Designing a minibinder for a Streptomyces single-stranded DNA-binding protein

The target is the single-stranded DNA-binding protein of Streptomyces, which coats exposed DNA during replication and repair. The site is a stretch of beta strands and adjoining loops, with nonpolar patches among charged side chains.

Target sequence: MNETMVCAVGNVATRPVFRELAAGASARFRLAVTSRYWDREKSAWTDGHTNFFTVWANRQLASNAMASLNVGDPVVVQGRLKVRTESREGQQGWTSADIDAVAIGHDLARGTSAFRRSGRPEPAVGGTPPRPEPDWETPAAEPAQPEPDTSRRREPAGVT

Starting binder, 73 residues: SELARIKELVENLALAAFNTGVDPEKFLKDLKNYMKNASEEFDPDGEKLSEKEFKIFDKLFFKQMAKLRAARQ

Predicted structure:
């Protein structure tokens, strides 16, 4: 399992396209990623090359991407990089850089995003009582007491 | 319509370029090089420009970039 995992930060360059395949839902869009470097002669950050990747999302990620992403959106894509070079008889060859996405999110350094939970049913949890909002300034001096084995360690899966 | 499609594509790509903050000429050069090397099978939604559309792409792209800059100010 020697996959090249990447994290690409860029902008949605094309409208996502959705397809229902035998293996499930699939969505595809192009991502523009521009490097920046410090140019010593200009004493300034300078734009470098813009790479374009094809991002593939599958199953629920595909549906969520279709519902969430707009062209121009600043995004972070984490996934497996695959570089393909193909030649076709009688035609010029081509190269593509594809990312099989594991996760896609809006880049919150560049703006805000409204989150909606997926339509998947959540487990019927007996309702952990709303944890009081932790005092983010609570001193670390709270004793490390043994928590009872009933999972009263108070580590809910989500802090919120 | 075909003109509406190319205008939408250009507007989308210009918006992406604008949001990157990259020099538009650099972005467009890299974009056009990418588009030349993509196979038709790779982009069946017609995002690959026809030869006619490719000739007017630059003009539309820079026109849209100017609009986006003016709106930011």
């Amino acid at each position: 399992m020697n996959e090249t995992m990447v994290c690409a930060v860029g902008n949605v360059a094309t409208r996502p396209v959705f397809r229902e395949l035998a293996a499930g839902a699939s969505a595809r869009f192009r991502l523009a990623v521009t490097s920046r470097y410090w140019d010593r002669e200009k004493s300034a950050w300078t734009d470098g090359h813009t790479n374009f990747f094809t991002v593939w999302a599958n199953r629920q990620l595909a549906s969520n991407a279709m519902a969430s992403l707009n062209v121009g959106d600043p995004v972070v894509v984490q996934g497996r990089l695959k570089v393909r070079t193909e030649s076709r008889e009688g035609q010029q060859g081509w190269t593509s850089a594809d990312i099989d996405a594991v996760a896609i999110g809006h880049d919150l350094a560049r703006g805000t995003s409204a989150f909606r939970r997926s339509g998947r049913p959540e487990p019927a949890v007996g309702g952990t009582p709303p944890r009081p909002e932790p005092d983010w300034e609570t001193p670390a001096a709270e004793p490390a007491q043994p928590e009872p084995d009933t999972s009263r360690r108070r580590e809910p899966a989500g802090v919120t | 319509s075909e003109l509406a499609r190319i205008k939408e594509l250009v507007e989308n790509l210009a918006l992406a370029a604008f949001n990157t903050g990259v020099d538009p000429e650099k972005f467009l050069k890299d974009l056009k090089n990418y588009m030349k090397n993509a196979s038709e099978e790779f982009d069946p939604d017609g995002e690959k420009l026809s030869e006619k559309e490719f000739k007017i792409f630059d003009k539309l792209f820079f026109k849209q970039m100017a609009k986006l800059r003016a709106a930011r100010q």

All structures and outcomes here are computed predictions, untested by experiment.

At the start, the binder's first helix lies against target Ala13, Val71 and Gly72, and the following loop meets target Asp47. The second helix covers target His49, Thr50 and Phe52. Each variant is made from the template, meaning the best design so far.

Binder Asp58, in the third helix, has no lasting contact with the target. What does D58E do?

Result: The predicted effect is neutral, and the template stays. Glu58 also makes no stable contact, so keeping the charge while lengthening the side chain probably matters little.

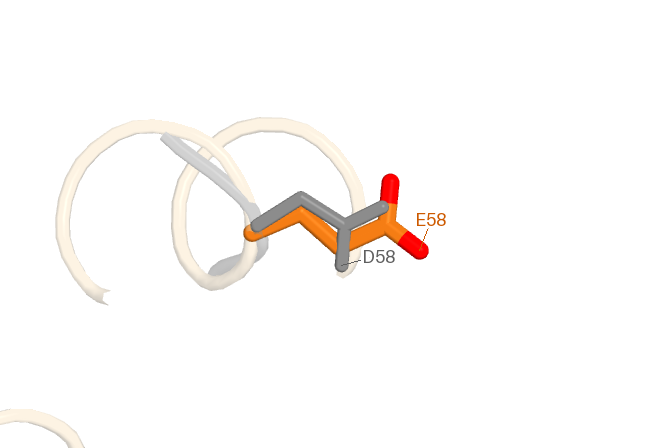
D58E, with no target residue near enough to draw; close-ups show old side chains in gray, new ones in orange and target residues in blue. Each close-up shows one of several predicted models, with close polar atoms joined by dashes; the discussion ignores those that don't recur across predictions.

Binder Thr20 in the first helix touches target Asn11. In the second, Asp30 hydrogen-bonds to target His49 and the Thr50 backbone, and Tyr34 rests on target Phe52. What follows from T20A, D30Q and Y34R together?

Result: The modelled interface improves, and this becomes the template. Ala20 only grazes target Asn11, while Gln30 adds a bond to the target's Gly48 backbone. Arg34 stays on target Phe52 and bonds to the Thr95 backbone, though near the like-charged target Arg30. The binder also shifts, and no single edit can be credited.

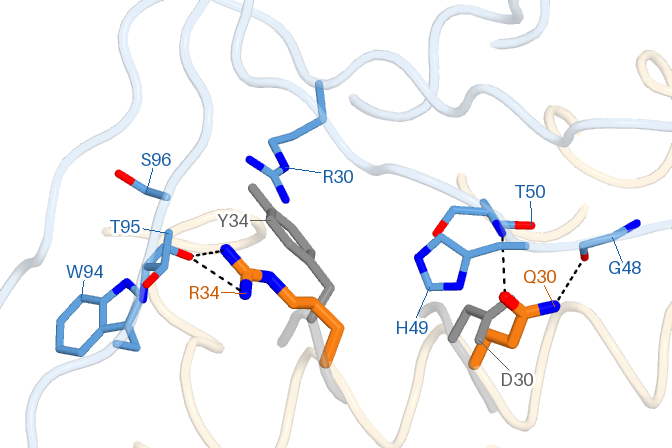
D30Q and Y34R, with target Arg30, Gly48, His49, Thr50 and Thr95.

Binder Leu15 in the first helix lies against target Val71 and Gly72, and loop residue Val22 against target Thr34 and Asp47. How do L15Y and V22R fare?

Result: The variant is predicted to bind far more weakly and is dropped. It cannot be placed reliably on the target, so no contacts reveal which edit is responsible.

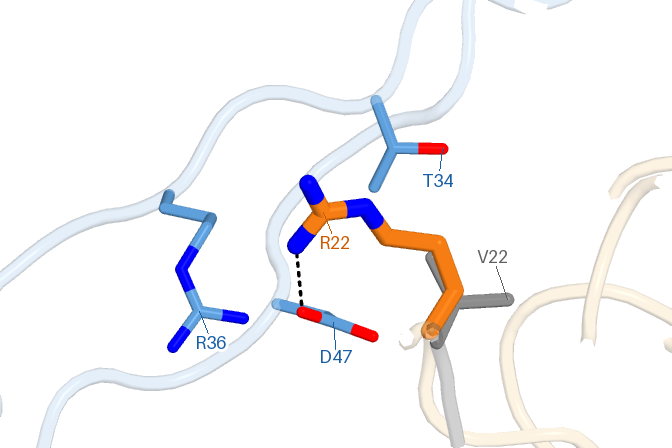
V22R, with target Thr34, Arg36 and Asp47.

Binder Ala20 makes glancing contact with target Asn11. What happens with A20M?

Result: The predicted effect is strongly negative, with no dependable binding geometry, and alanine stays. A space that accommodates alanine or threonine may be too tight for methionine.

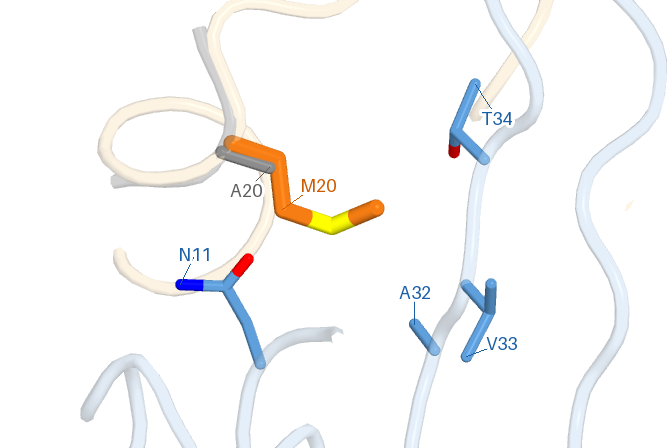
A20M, with target Asn11, Ala32, Val33 and Thr34.

Binder Asn12, in the first helix, leans on target Val71. What does N12W bring?

Result: The modelled interface deteriorates sharply, leaving the binder's placement uncertain, and the template stands. Tryptophan's large rings are plausibly too bulky here.

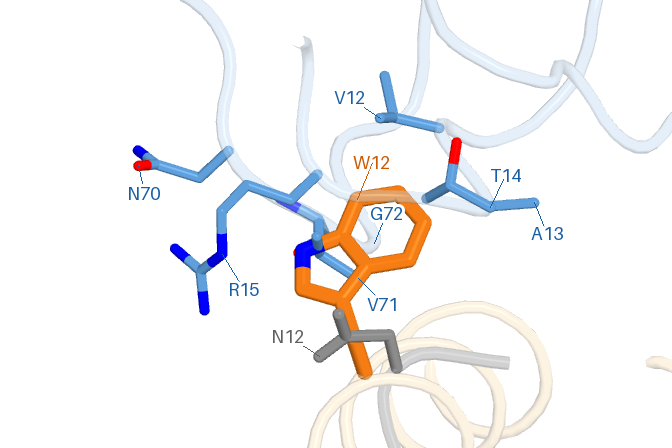
N12W, with target Thr14, Arg15, Val71 and their neighbours.

Binder Asn19 in the first helix hydrogen-bonds to the target's Gly72 backbone. In the binder's loops, Val22 touches target Thr34 and Asp47, and Phe42 touches target Arg30 and Phe52. What comes of N19A, V22Y and F42E?

Result: Predicted binding is much weaker, no trustworthy arrangement emerges, and the edits are discarded. Removing a hydrogen-bonding group, crowding a loop or losing an aromatic contact could each contribute.

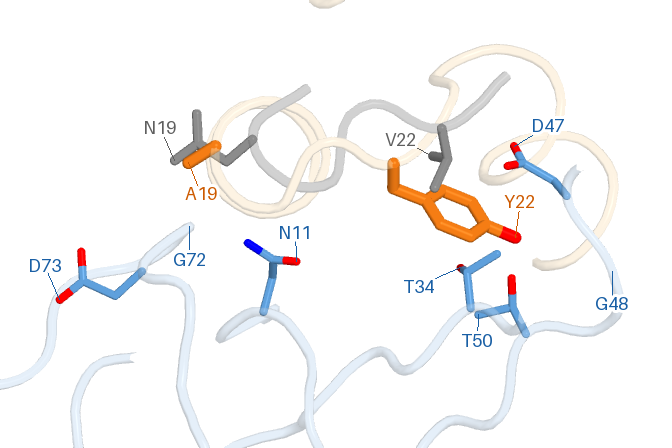
N19A and V22Y, with target Asn11, Thr34, Asp47 and Gly72.

Binder Leu13, in the first helix, sits on target Ala13. How does L13F compare?

Result: The variant is predicted to bind more tightly and becomes the template. Phe13 keeps target Ala13 and also reaches target Thr14, Arg30 and Phe52. Its broad ring probably covers surface that leucine leaves open.

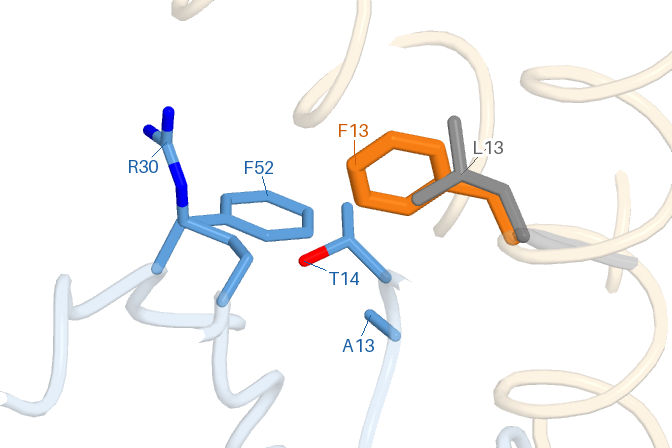
L13F, with target Ala13, Thr14, Arg30 and Phe52.

Binder Asn19 bonds to the target's Gly72 backbone, Ala20 skims target Asn11 and Arg110, and the backbone of loop residue Asp23 bonds to target Asp47. What do N19Q, A20T and D23N do?

Result: The predicted effect is large and negative, with no reliable docking, so the template is unchanged. Glutamine's extra length may misplace a hydrogen bond, but the edits cannot be separated.

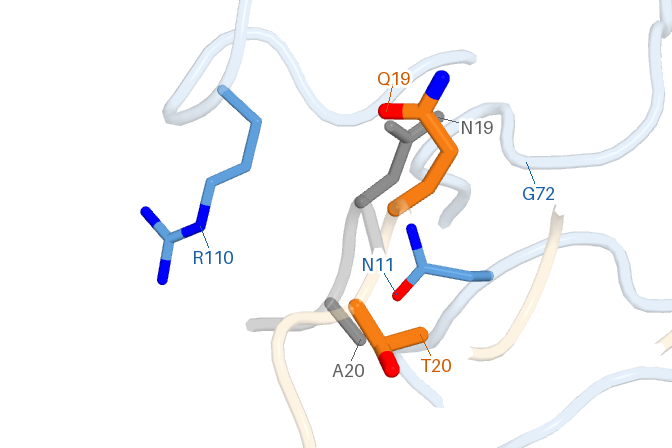
N19Q and A20T, with target Asn11, Gly72 and Arg110.

Binder Arg34 touches target Phe52 close to target Arg30, which forms a salt bridge with binder loop residue Glu47. What is the effect of R34Y with E47V?

Result: The modelled interface improves, and both edits are carried forward. Tyr34 lies on target Phe52 and hydrogen-bonds to target Arg30, which now touches binder Val47 and pairs with binder Asp43. Relief of charge repulsion may help, although neither edit is tested alone.

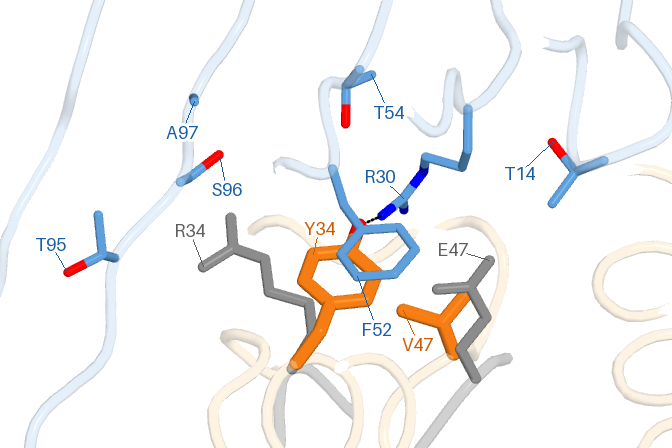
R34Y and E47V, with target Arg30, Phe52 and nearby residues.

With binder Tyr34 bonded to target Arg30 and binder Val47 against the same arginine, what do Y34W and V47S change?

Result: This variant is predicted to bind more weakly and is set aside. Trp34 touches target Arg30 and Phe52 without the hydrogen bond, and Ser47 makes no persistent contact. Either loss could explain the decline.

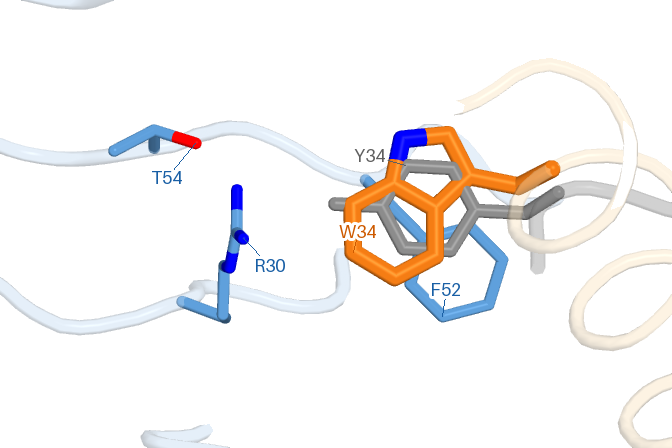
Y34W, with target Arg30, Phe52 and Thr54.

Binder Gln30 now lies against target His49 and Thr50, bonding to the threonine's side chain and backbone. What does Q30D do?

Result: The predicted effect is positive, and Asp30 enters the template. It keeps the packing and the backbone bond, while its other hydrogen bond moves to target His49. The shorter, charged side chain may be a better partner for histidine.

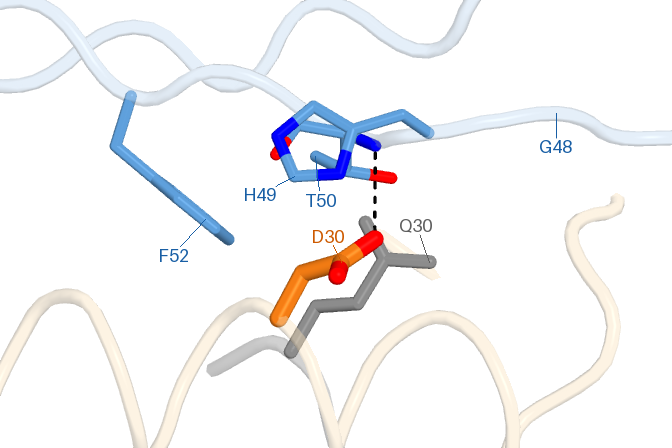
Q30D, with target Gly48, His49, Thr50 and Phe52.

Binder Phe13 covers target Ala13, Thr14 and Phe52, and loop residue Gly21 brushes target Arg36 and Asp47. The backbone of binder Lys36, in the second helix, bonds to target Gln92. How do F13V, G21E and K36S fare?

Result: The modelled interface deteriorates, and the template holds. All three new residues make only faint contact, and binder Asp45 loses its salt bridge to target Arg28. Losing the ring is a plausible cause, though it is not isolated here.

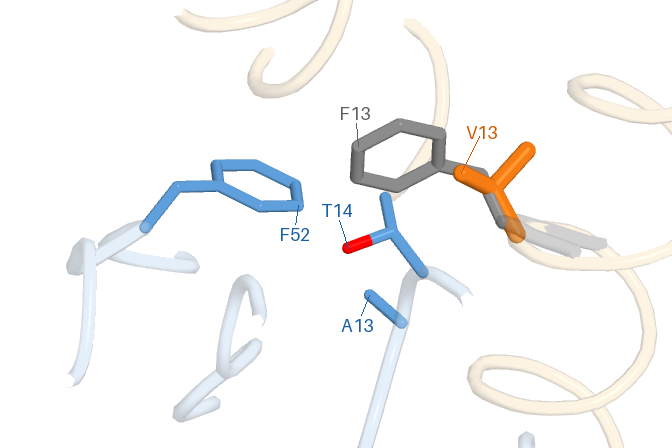
F13V, with target Ala13, Thr14 and Phe52.

What if F13D alone replaces the binder's ring over target Ala13, Thr14 and Phe52?

Result: Weaker binding is predicted, so Phe13 stays. Asp13 forms a salt bridge with target Arg30 but gives up the ring's packing, and binder Val47 loses contact with that arginine. The charge pair apparently cannot replace nonpolar coverage.

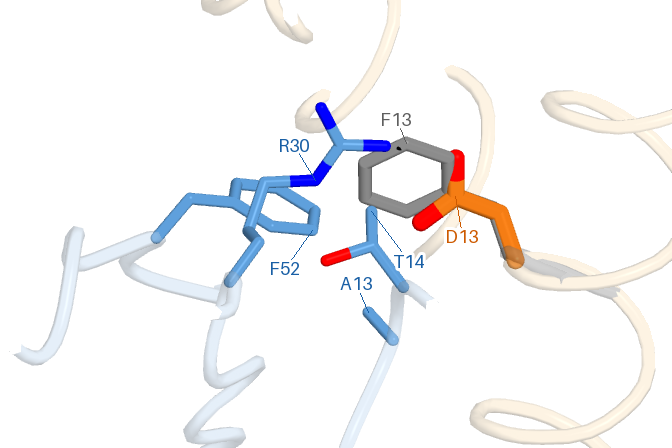
F13D, with target Ala13, Thr14, Arg30 and Phe52.

Binder Val22 still rests on target Thr34 and Asp47. What does V22R do by itself?

Result: Predicted binding is about the same, and valine stays. Arg22 keeps both contacts and forms a salt bridge with target Asp47, but approaches the positive target Arg36, while binder Leu15 and Asn19 lose contacts with target Gly72. Gains and costs may cancel. This casts suspicion on L15Y in the earlier pair, although the template differed.

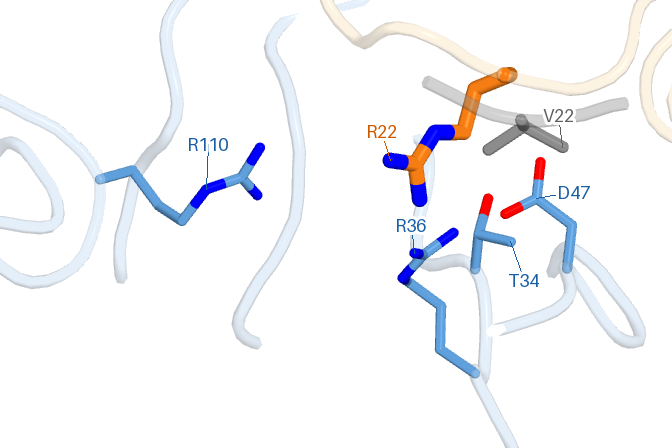
V22R, with target Thr34, Arg36, Asp47 and Arg110.

Binder Asn12 remains against target Val71. How does N12D compare?

Result: The predicted effect is neutral, and the edit is not kept. Asp12 retains target Val71, touches target Thr14, and gains a salt bridge to target Arg15 and a hydrogen bond to its backbone. The contacts do not explain why no benefit follows.

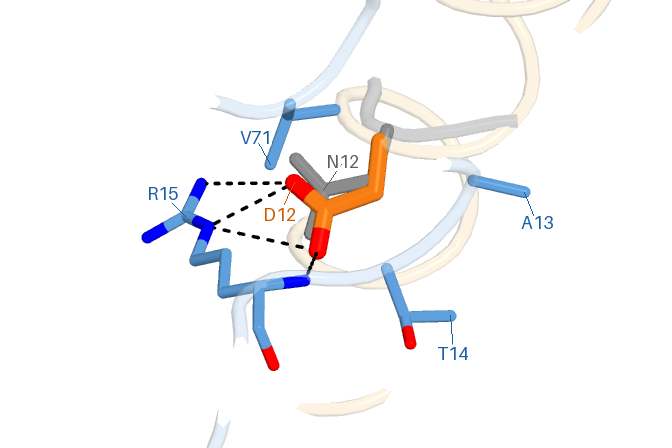
N12D, with target Ala13, Thr14, Arg15 and Val71.

Binder Asn37, in the second helix, hydrogen-bonds to target Gln92 and shares a backbone bond with target Thr95, while binder Val47 touches target Arg30. What follows from N37W and V47Y?

Result: The modelled interface deteriorates, and the template is retained. Trp37 keeps the backbone bond and lies against target Gln92 and Gly93, but loses the bond to Gln92. Tyr47 finds no lasting partner. Either substitution could be responsible.

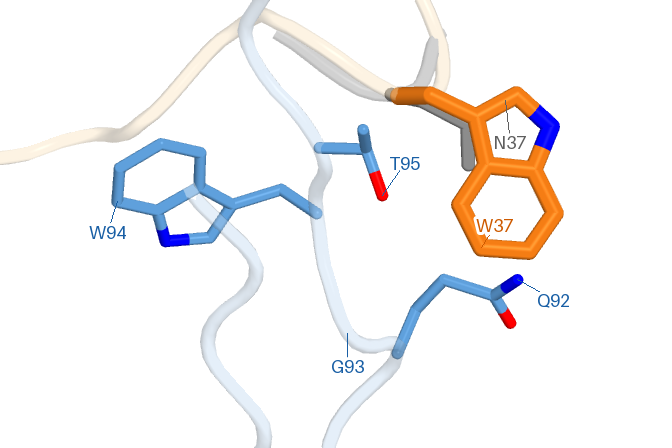
N37W, with target Gln92, Gly93, Trp94 and Thr95.

The best design overall is the template produced by Q30D, which is predicted to bind far more tightly than the start and has a confidently modelled interface. Its net edits are L13F, T20A and E47V, since binder positions 30 and 34 return to their original residues.

Final sequence: SELARIKELVENFALAAFNAGVDPEKFLKDLKNYMKNASEEFDPDGVKLSEKEFKIFDKLFFKQMAKLRAARQ

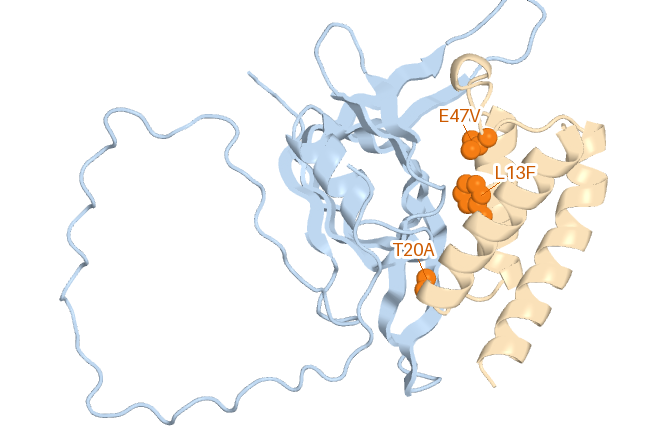
The final complex, with the target in pale blue, the binder in pale orange and side chains that differ from the start as orange spheres.

For this target, the predictions favor a nonpolar core, with binder Phe13, Phe27, Leu31 and Tyr34 around target Phe52. Single edits support phenylalanine over leucine or aspartate at binder position 13, and aspartate over glutamine at 30, facing target His49 and Thr50. Tyrosine at 34 and valine at 47, beside target Arg30, are favored as a pair. Around this core, binder Asn19, Asp23, Lys26 and Asn37 supply hydrogen bonds that appear worth keeping, though none is tested alone.

The predictions also favor modest side chains at binder positions 12 and 20, and argue against tryptophan at 12, methionine at 20 and, less certainly, tyrosine at 15. Added salt bridges at 12 or 22 bring no clear predicted gain, and trading the ring at 13 for one is best avoided.